# Nanobody variants against the SecB helix and strand patch

The most distinctive residue of this site is an arginine near the end of the ordered part of a helix, side by side with a glutamate, so that opposite charges sit next to each other above a mostly hydrophobic patch. The target is the protein-export protein SecB from Ignatzschineria, a bacterial chaperone that keeps proteins unfolded until they are exported. The binder is a nanobody. Structures and binding effects alike were computed here; nothing was measured.

Target sequence: MSETNQTNEVNQENQASFDILRIYTKNVSLESPSTPEIFKMEVQPEIQIQLSNEEREIEPGIHEVALKVTVTAKSEDKIMFIAEVEQAGLFQLVNFPAEQLQAIRGGYCPNILYPYARQSLDNLISKGGFPPVILSPINFEAVYAERQAQMRADAENMDA

Starting nanobody: QVQLVESGGGVVQPGRSLRLSCAASGSTSSINQMGWYRQAPGKQRELVASIFIVLEKTNYADSVKGRFTISRDNSKNTMYLQMNSLKPEDTAVYYCYAVTMRILSGTEFILNQYWGQGTQVTVSS

Modelled complex:
């Protein structure tokens, strides 16, 4: 005779969970094509930052999010440096609704990765012999929200 | 290209108020964020306040919360920093900044940072 109790589902099924399994750098590069002559120029550089992130589920519930940050500094149309970091993490994301999962991977995870990438960029710039560059704050949840609003607007215009 | 012009700095006694303005011109439609940094003598430039335009979300350094207020007049592309209850430690050059954002495709975007020339705020008796 088997003794089976009704299971208490409260303990097992519906808790969303978020865990950081690993944070790692996938790529770093520094290019300084105008050295040493650029060091004689005493002008404030123009700073452009290019960012992208990629996401993939490598196993059920385990996602790699990779943030690539490229900083280009120019002075009088000469490149002072190009510093690039690809910063990644493995995240365990279990029992999130699909819309919430998308927001976590597209906004929350990049927000976690950016301070690591920024530290690496600061180190690269210093190793290039350049003074510190002040990078503005980035709110990746705000960027994600703006992208979602643009996608919604584009979809509504497709019937034209 | 975005150009930023600050105004409203000056010398005031402790406990008084100042209002800084930052007027943006040029390619202003792509501005995604504006704010203020300050740099006291011998210190690194530090963030004071920022505003993310799409979310209408403001952020403040802990040292200025409750005393400073950032706001924006959308029709004039002008940002303000109301500074109340000023203290000697608020003495610094205040820099306006703006960030433009251009969304490319997929998950790529480009940010460009722009700075004003700075305006001096001195709080002393």
């Amino acid at each position: 005779m088997s003794e089976t109790n009704q299971t208490n589902e409260v303990n097992q099924e519906n808790q969303a969970s978020f865990d950081i399994l690993r944070i790692y750098t996938k790529n770093v590069s520094l290019e300084s094509p105008s050295t040493p002559e650029i060091f004689k120029m005493e002008v404030q550089p123009e700073i452009q930052i290019q960012l992208s992130n990629e996401e993939r589920e490598i196993e059920p519930g385990i996602h790699e999010v990779a943030l690539k940050v490229t900083v280009t500094a120019k002075s009088e149309d000469k490149i002072m440096f190009i510093a690039e970091v690809e910063q990644a993490g493995l995240f365990q994301l279990v029992n999130f609704p699909a819309e919430q999962l998308q927001a976590i991977r597209g906004g929350y995870c990049p927000n976690i990765l950016y301070p690591y990438a920024r530290q690496s960029l600061d180190n690269l710039i210093s190793k290039g012999g350049f003074p510190p560059v002040i990078l503005s704050p980035i709110n990746f949840e705000a960027v994600y929200a703006e992208r979602q609003a643009q996608m919604r607007a584009d979809a509504e215009n497709m019937d034209a | 290209q975005v150009q930023l012009v600050e105004s409203g700095g000056g010398v005031v006694q402790p406990g008084r108020s100042l209002r800084l303005s930052c007027a943006a011109s040029g390619s202003t439609s792509s501005i995604n964020q504006m704010g203020w940094y300050r740099q006291a003598p011998g210190k690194q430039r530090e963030l004071v306040a920022s505003i993310f335009i799409v979310l209408e979300k403001t952020n403040y350094a802990d040292s200025v919360k409750g005393r400073f207020t950032i706001s924006r007049d959308n029709s004039k592309n002008t940002m303000y920093l109301q500074m109340n209850s000023l203290k000697p430690e608020d003495t610094a050059v205040y820099y306006c900044y703006a960030v433009t954002m251009r969304i490319l495709s997929g998950t790529e975007f480009i940010l460009n940072q722009y700075w004003g020339q700075g305006t001096q705020v001195t709080v002393s008796s």

Numbering runs sequentially along each chain, so the nanobody numbers follow no antibody scheme. The arginine is the target's R147 and its neighbor is E146. Their helix also presents A142, V143, A145 and A149. Beside it runs a target strand, I47 to E54, and a loop, I134 to N139, completes the site. In the starting design, CDR3 lay along the strand, with backbone hydrogen bonds from F109 to L51, L111 to I49 and Q113 to I47. CDR1 and CDR2 covered the helix and loop, while framework residues Y37, R45 and W115 met I134.

1. L111F changed a CDR3 residue in the stretch paired with the target strand. The variant was predicted to be neutral, and the running best stayed the starting design. L111 had touched L51 and I138 while its backbone bonded to I49. F111 kept all of this and added V143. Both side chains are large and hydrophobic, which probably explains why the swap made little difference.

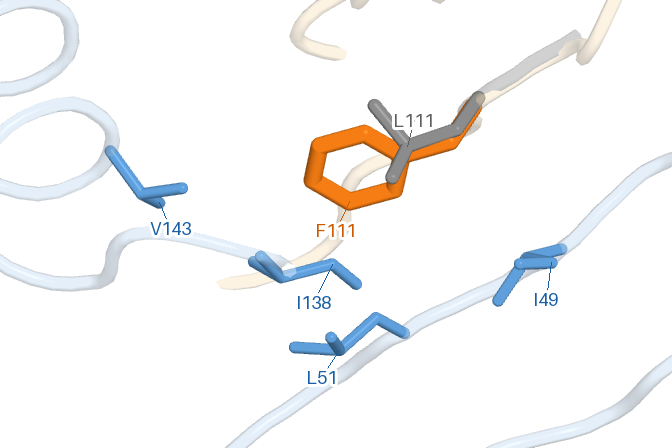
L111F, with the old side chain in gray, the new one in orange and target residues I49, L51, I138 and V143 in blue. The close-ups each come from a single predicted structure, whose polar contacts are dashed; the description keeps to bonds found in a majority of the models.

2. F52S changed a CDR2 residue facing the target loop. The variant was predicted to bind worse, and the running best was kept. F52 had lain against N139; S52 came only marginally near A142. Q113 also lost its contacts with L135 and S136, though its hydrogen bonds there remained. The likely reason is that serine is too small and polar to replace the phenylalanine's broad hydrophobic contact.

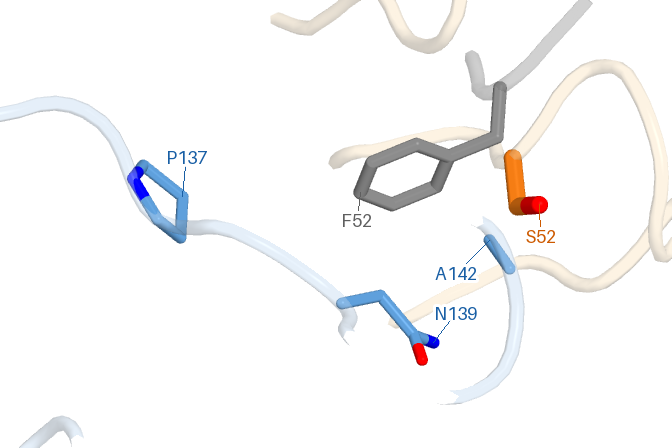
F52S beside target residues P137, N139 and A142.

3. F109A/I110F/L111G changed three consecutive CDR3 residues along the strand. Together they were predicted to impair binding, so the running best did not move. The backbone bonds to L51 and I49 survived, but A109 lost the side-chain contacts with L51, F140 and V143, and G111 lost those with L51 and I138. F110 still touched Q48 but no longer Q50. Lost hydrophobic surface at 109 and 111 may be the cause, though the three changes cannot be separated.

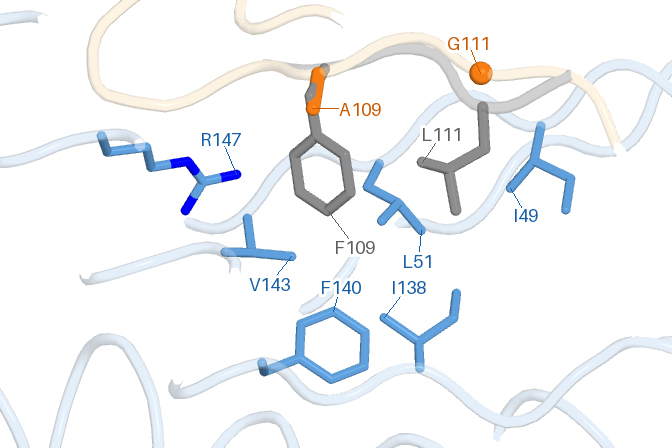
F109A and L111G, drawn with target residues I49, L51, I138, F140, V143 and R147.

4. F109E changed the central CDR3 residue on its own. This variant was predicted to improve binding and became the running best. F109 had rested on L51, F140 and V143. E109 gave up the first and second of those side-chain contacts, kept V143 and the backbone bond to L51, and formed a salt bridge with R147. T107 exchanged its side-chain hydrogen bond to the backbone of N53 for a backbone-to-backbone one. A negative charge facing the target's arginine is the probable source of the gain.

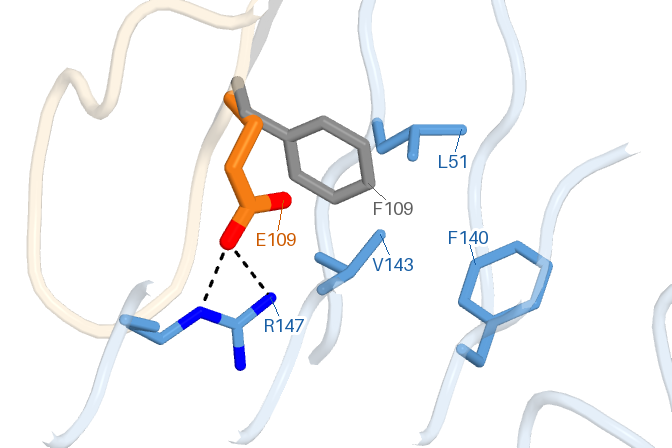
F109E near target residues L51, F140, V143 and R147.

5. E109P changed that same CDR3 position again. It was predicted to be deleterious, and the running best still carried E109. P109 kept the backbone bond to L51 and touched L51, V143 and R147, but the salt bridge was gone. Nearby, G106 lost its backbone hydrogen bond to R147 and T107 lost its backbone pairing with N53. Proline has no charge to offer the arginine, which fits the predicted loss.

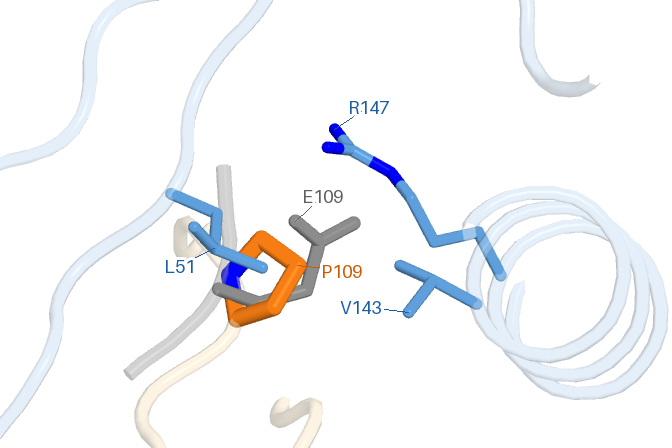
E109P near target residues L51, V143 and R147.

6. F52M/I103V/E109Y combined one CDR2 change with two in CDR3. The variant was predicted to bind far worse, and the running best was unchanged. M52 kept N139 but lost P137. V103 exchanged E146 for R147 while holding Q150. Y109 touched L51, V143 and R147 without the salt bridge, and N32 lost its hydrogen bond to E146. The missing charge at 109 may have contributed, but the shares of the three changes are unknown.

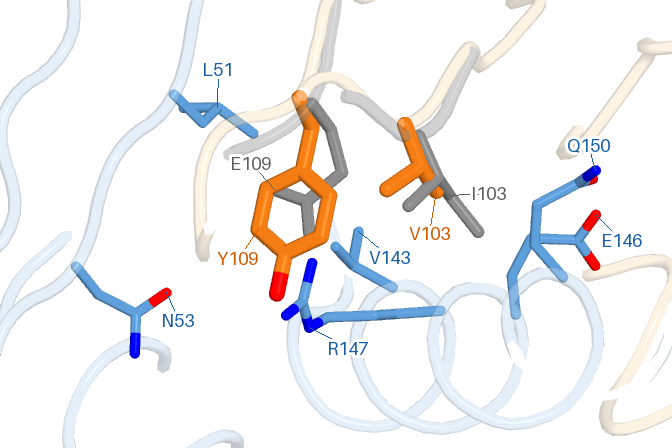
I103V and E109Y, with target residues L51, N53, V143, E146, R147 and Q150.

7. N32I/Q33N/V54R changed two CDR1 residues and one in CDR2. This variant was more likely to bind, by the model, and all three changes were carried forward. N32 had hydrogen bonded to E146; I32 merely lay against it. Q33 had contacted P137 and bonded to its backbone, whereas N33 made only marginal contact there. V54 had touched E146, while R54 reached A145, E146 and A149 and formed a salt bridge with E146. The new pairing of opposite charges is a plausible reason for the gain, though no variant isolated it.

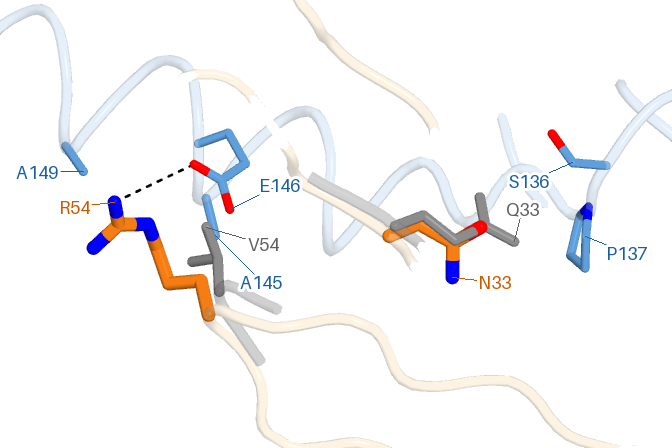
Q33N and V54R, with target residues S136, P137, A145, E146 and A149.

8. E108M changed a CDR3 residue near the strand's far end. It made next to no predicted difference, and the running best kept E108. E108 had touched S52 and made a backbone hydrogen bond to R147. M108 lost both and touched Q50 instead. The contacts alone do not say why losing that bond cost so little.

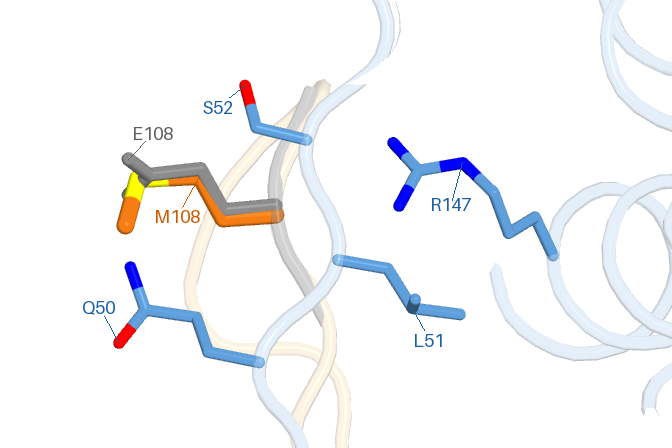
E108M near target residues Q50, L51, S52 and R147.

9. V99I/L104I/E109L changed three CDR3 residues. A large predicted loss followed, and the running best stood. I99 gained contact with S136, but I104 lost L104's contact with Q50. L109 kept its backbone bond to L51 and touched that residue, while V143 and the salt bridge with R147 were lost. F52 also came away from P137 and N139. Leucine cannot pair with the arginine's charge, a likely part of the loss.

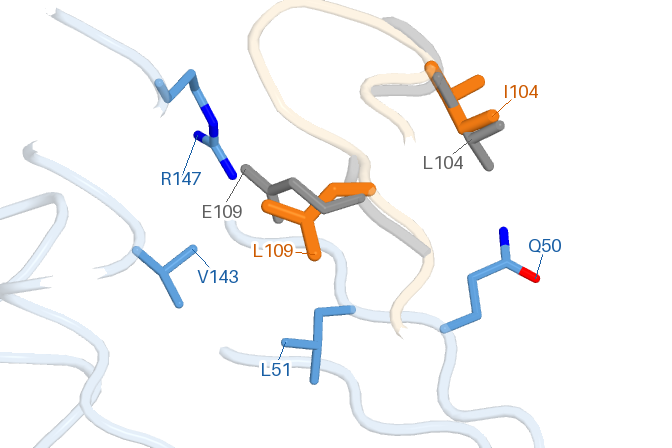
L104I and E109L, with target residues Q50, L51, V143 and R147.

10. S105P changed a CDR3 residue at the turn near R147. The variant was predicted to be neutral, so the running best retained S105. S105 had made a backbone hydrogen bond to R147; P105 had no lasting contact with the target. The backbone of neighboring L104 bonded to R147 instead, and the side chains of T107 and E108 gained hydrogen bonds to the backbone of N53 and to Q50. These replacements may have offset the loss.

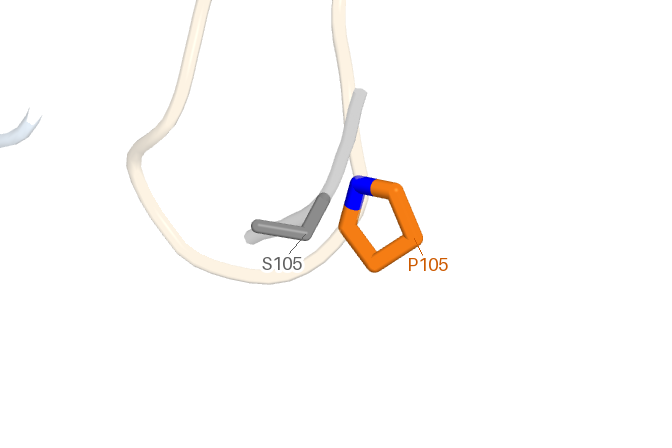
S105P, with no target residue close enough to be drawn.

11. S50I/L104M/T107P changed one CDR2 residue and two in CDR3. The variant was predicted to bind worse, and the running best was not replaced. I50 gained contact with P137, but M104 lost Q50 and P107 lost the backbone pairing with N53 that T107 had made. S105 also lost its backbone bond to R147. Fewer polar links to the strand's end may explain the result, without showing which change mattered most.

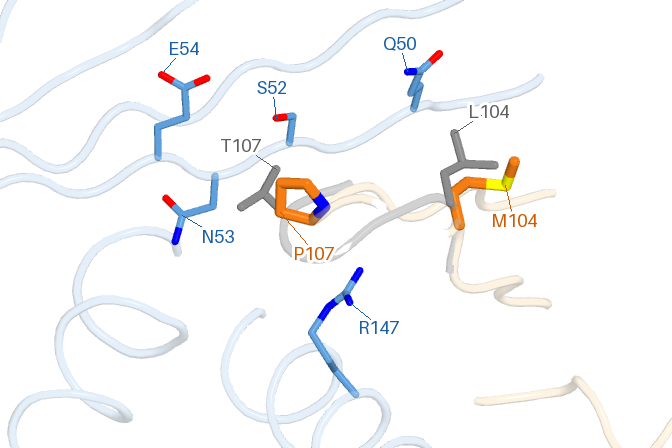
L104M and T107P, with target residues Q50, S52, N53, E54 and R147.

12. L55I/G106F/T107N changed one CDR2 residue and two in CDR3. Together they gave a predicted gain, and the variant became the running best. I55 kept A142 but dropped E141. F106 retained the backbone bond to R147, with no side-chain contact recorded. N107 kept the backbone pairing with N53 and added side-chain hydrogen bonds to the backbone of N53 and to E54. Asparagine's polar side chain suits this hydrophilic end of the strand, a plausible but unisolated reason.

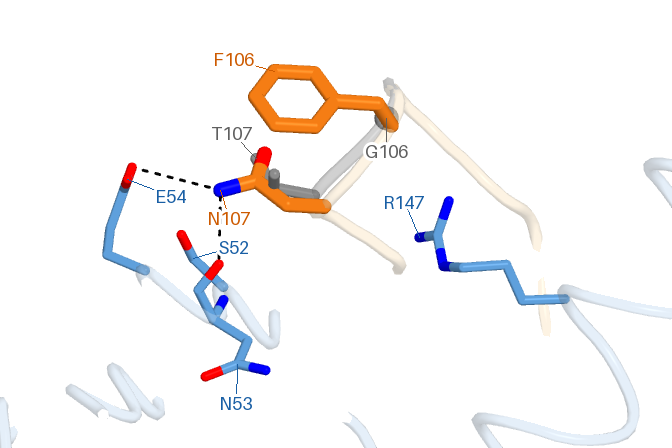
G106F and T107N, with target residues S52, N53, E54 and R147.

13. S105A/L111V/N112L changed three CDR3 residues. The variant was predicted to be strongly deleterious, and the running best remained in place. A105 lost the backbone bond to R147. V111 kept its backbone bond to I49 and touched L51, but no longer I138. L112 lay against Q48, to which N112 had hydrogen bonded. N107 also swapped its bond with E54 for one with R147. The smaller side chain at 111 and the nonpolar one at 112 may both have hurt.

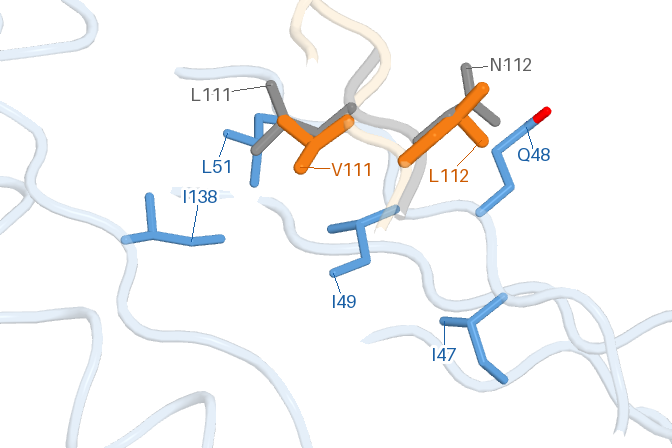
L111V and N112L, with target residues I47, Q48, I49, L51 and I138.

14. R54L/I55Y/S105H changed two CDR2 residues and one in CDR3. It was predicted to impair binding severely, leaving the running best as it was. L54 still touched A145 and E146 but lost A149 and the salt bridge. Y55 kept A142 and added E141, while H105 lost the backbone bond to R147. Leucine's lack of charge beside E146 is a reasonable partial explanation.

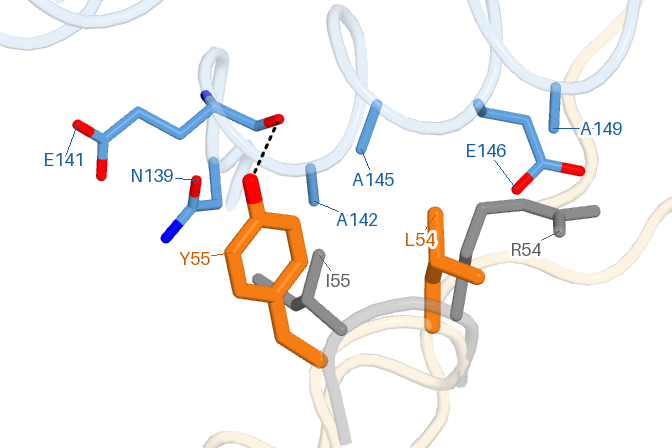
R54L and I55Y, with target residues N139, E141, A142, A145, E146 and A149.

15. F52S/R54N/E109V changed two CDR2 residues and one in CDR3. The model put this variant far below the running best, which was kept. S52 had only marginal contact with N139 and A142. N54 hydrogen bonded to the backbone of A142 but lost the salt bridge with E146, and V109 lost the one with R147 despite touching L51, V143 and R147. Losing both charge pairs probably mattered, in shares that cannot be assigned.

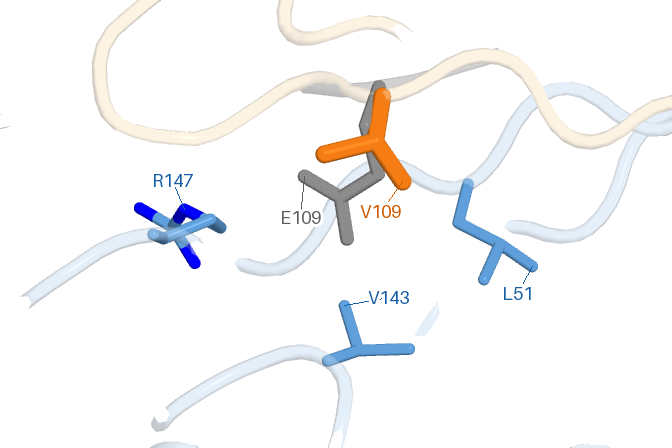
E109V near target residues L51, V143 and R147.

16. I32Y/F52T/I55V changed one CDR1 residue and two in CDR2. The variant was predicted to bind worse, and the running best was retained. Y32 hydrogen bonded to the backbone of N139 and touched V143, but left E146. T52 lost P137 and N139, and V55 had only a slight contact with A142. Smaller side chains at 52 and 55 meant less hydrophobic contact, a possible reason for the loss.

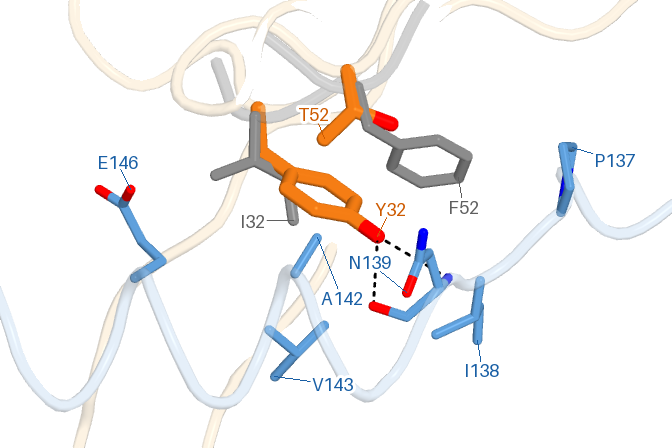
I32Y and F52T, with target residues P137, I138, N139, A142, V143 and E146.

The overall best was the variant from paragraph 12, predicted to bind far better than the start. It carried N32I, Q33N, V54R, L55I, G106F, T107N and F109E.

Final nanobody: QVQLVESGGGVVQPGRSLRLSCAASGSTSSIINMGWYRQAPGKQRELVASIFIRIEKTNYADSVKGRFTISRDNSKNTMYLQMNSLKPEDTAVYYCYAVTMRILSFNEEILNQYWGQGTQVTVSS

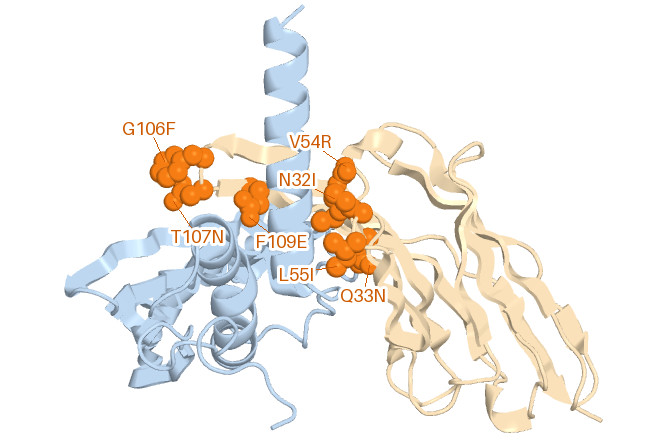
The whole final complex, with the target in pale blue, the nanobody in pale orange and the side chains that differ from the start as orange spheres.

What this target wants from a binder

The clearest lesson concerns position 109. The predictions favor a negatively charged side chain there, facing the target's R147. Glutamate gave a gain on its own, proline in its place gave a loss, and tyrosine, leucine and valine appeared only in losing combinations.

Position 54 seems to want the opposite charge, facing E146. Arginine arrived in a winning combination and leucine and asparagine in losing ones, so its own share remains unproven.

At 52, the predictions favor a large aromatic side chain against P137, N139 and A142. Serine alone was worse, and methionine, serine and threonine all featured in losing combinations. At 111, a large hydrophobic side chain is favored: leucine and phenylalanine ranked about equally, while glycine and valine came only with losses.

At 107, a polar side chain able to hydrogen bond near N53 and E54 looks useful, and proline looks risky, though both hints come from combined changes. Isoleucine at 32 and 55 is supported only as part of winning sets. Positions 105 and 108 look more forgiving, since S105P and E108M alone were neutral.

Overall, the predictions favor keeping CDR3 paired with the target strand, matching charge to R147 and E146, and filling the hydrophobic spots between them. They advise against trading either charged side chain for a neutral one, or shrinking the side chains at 52 and 111.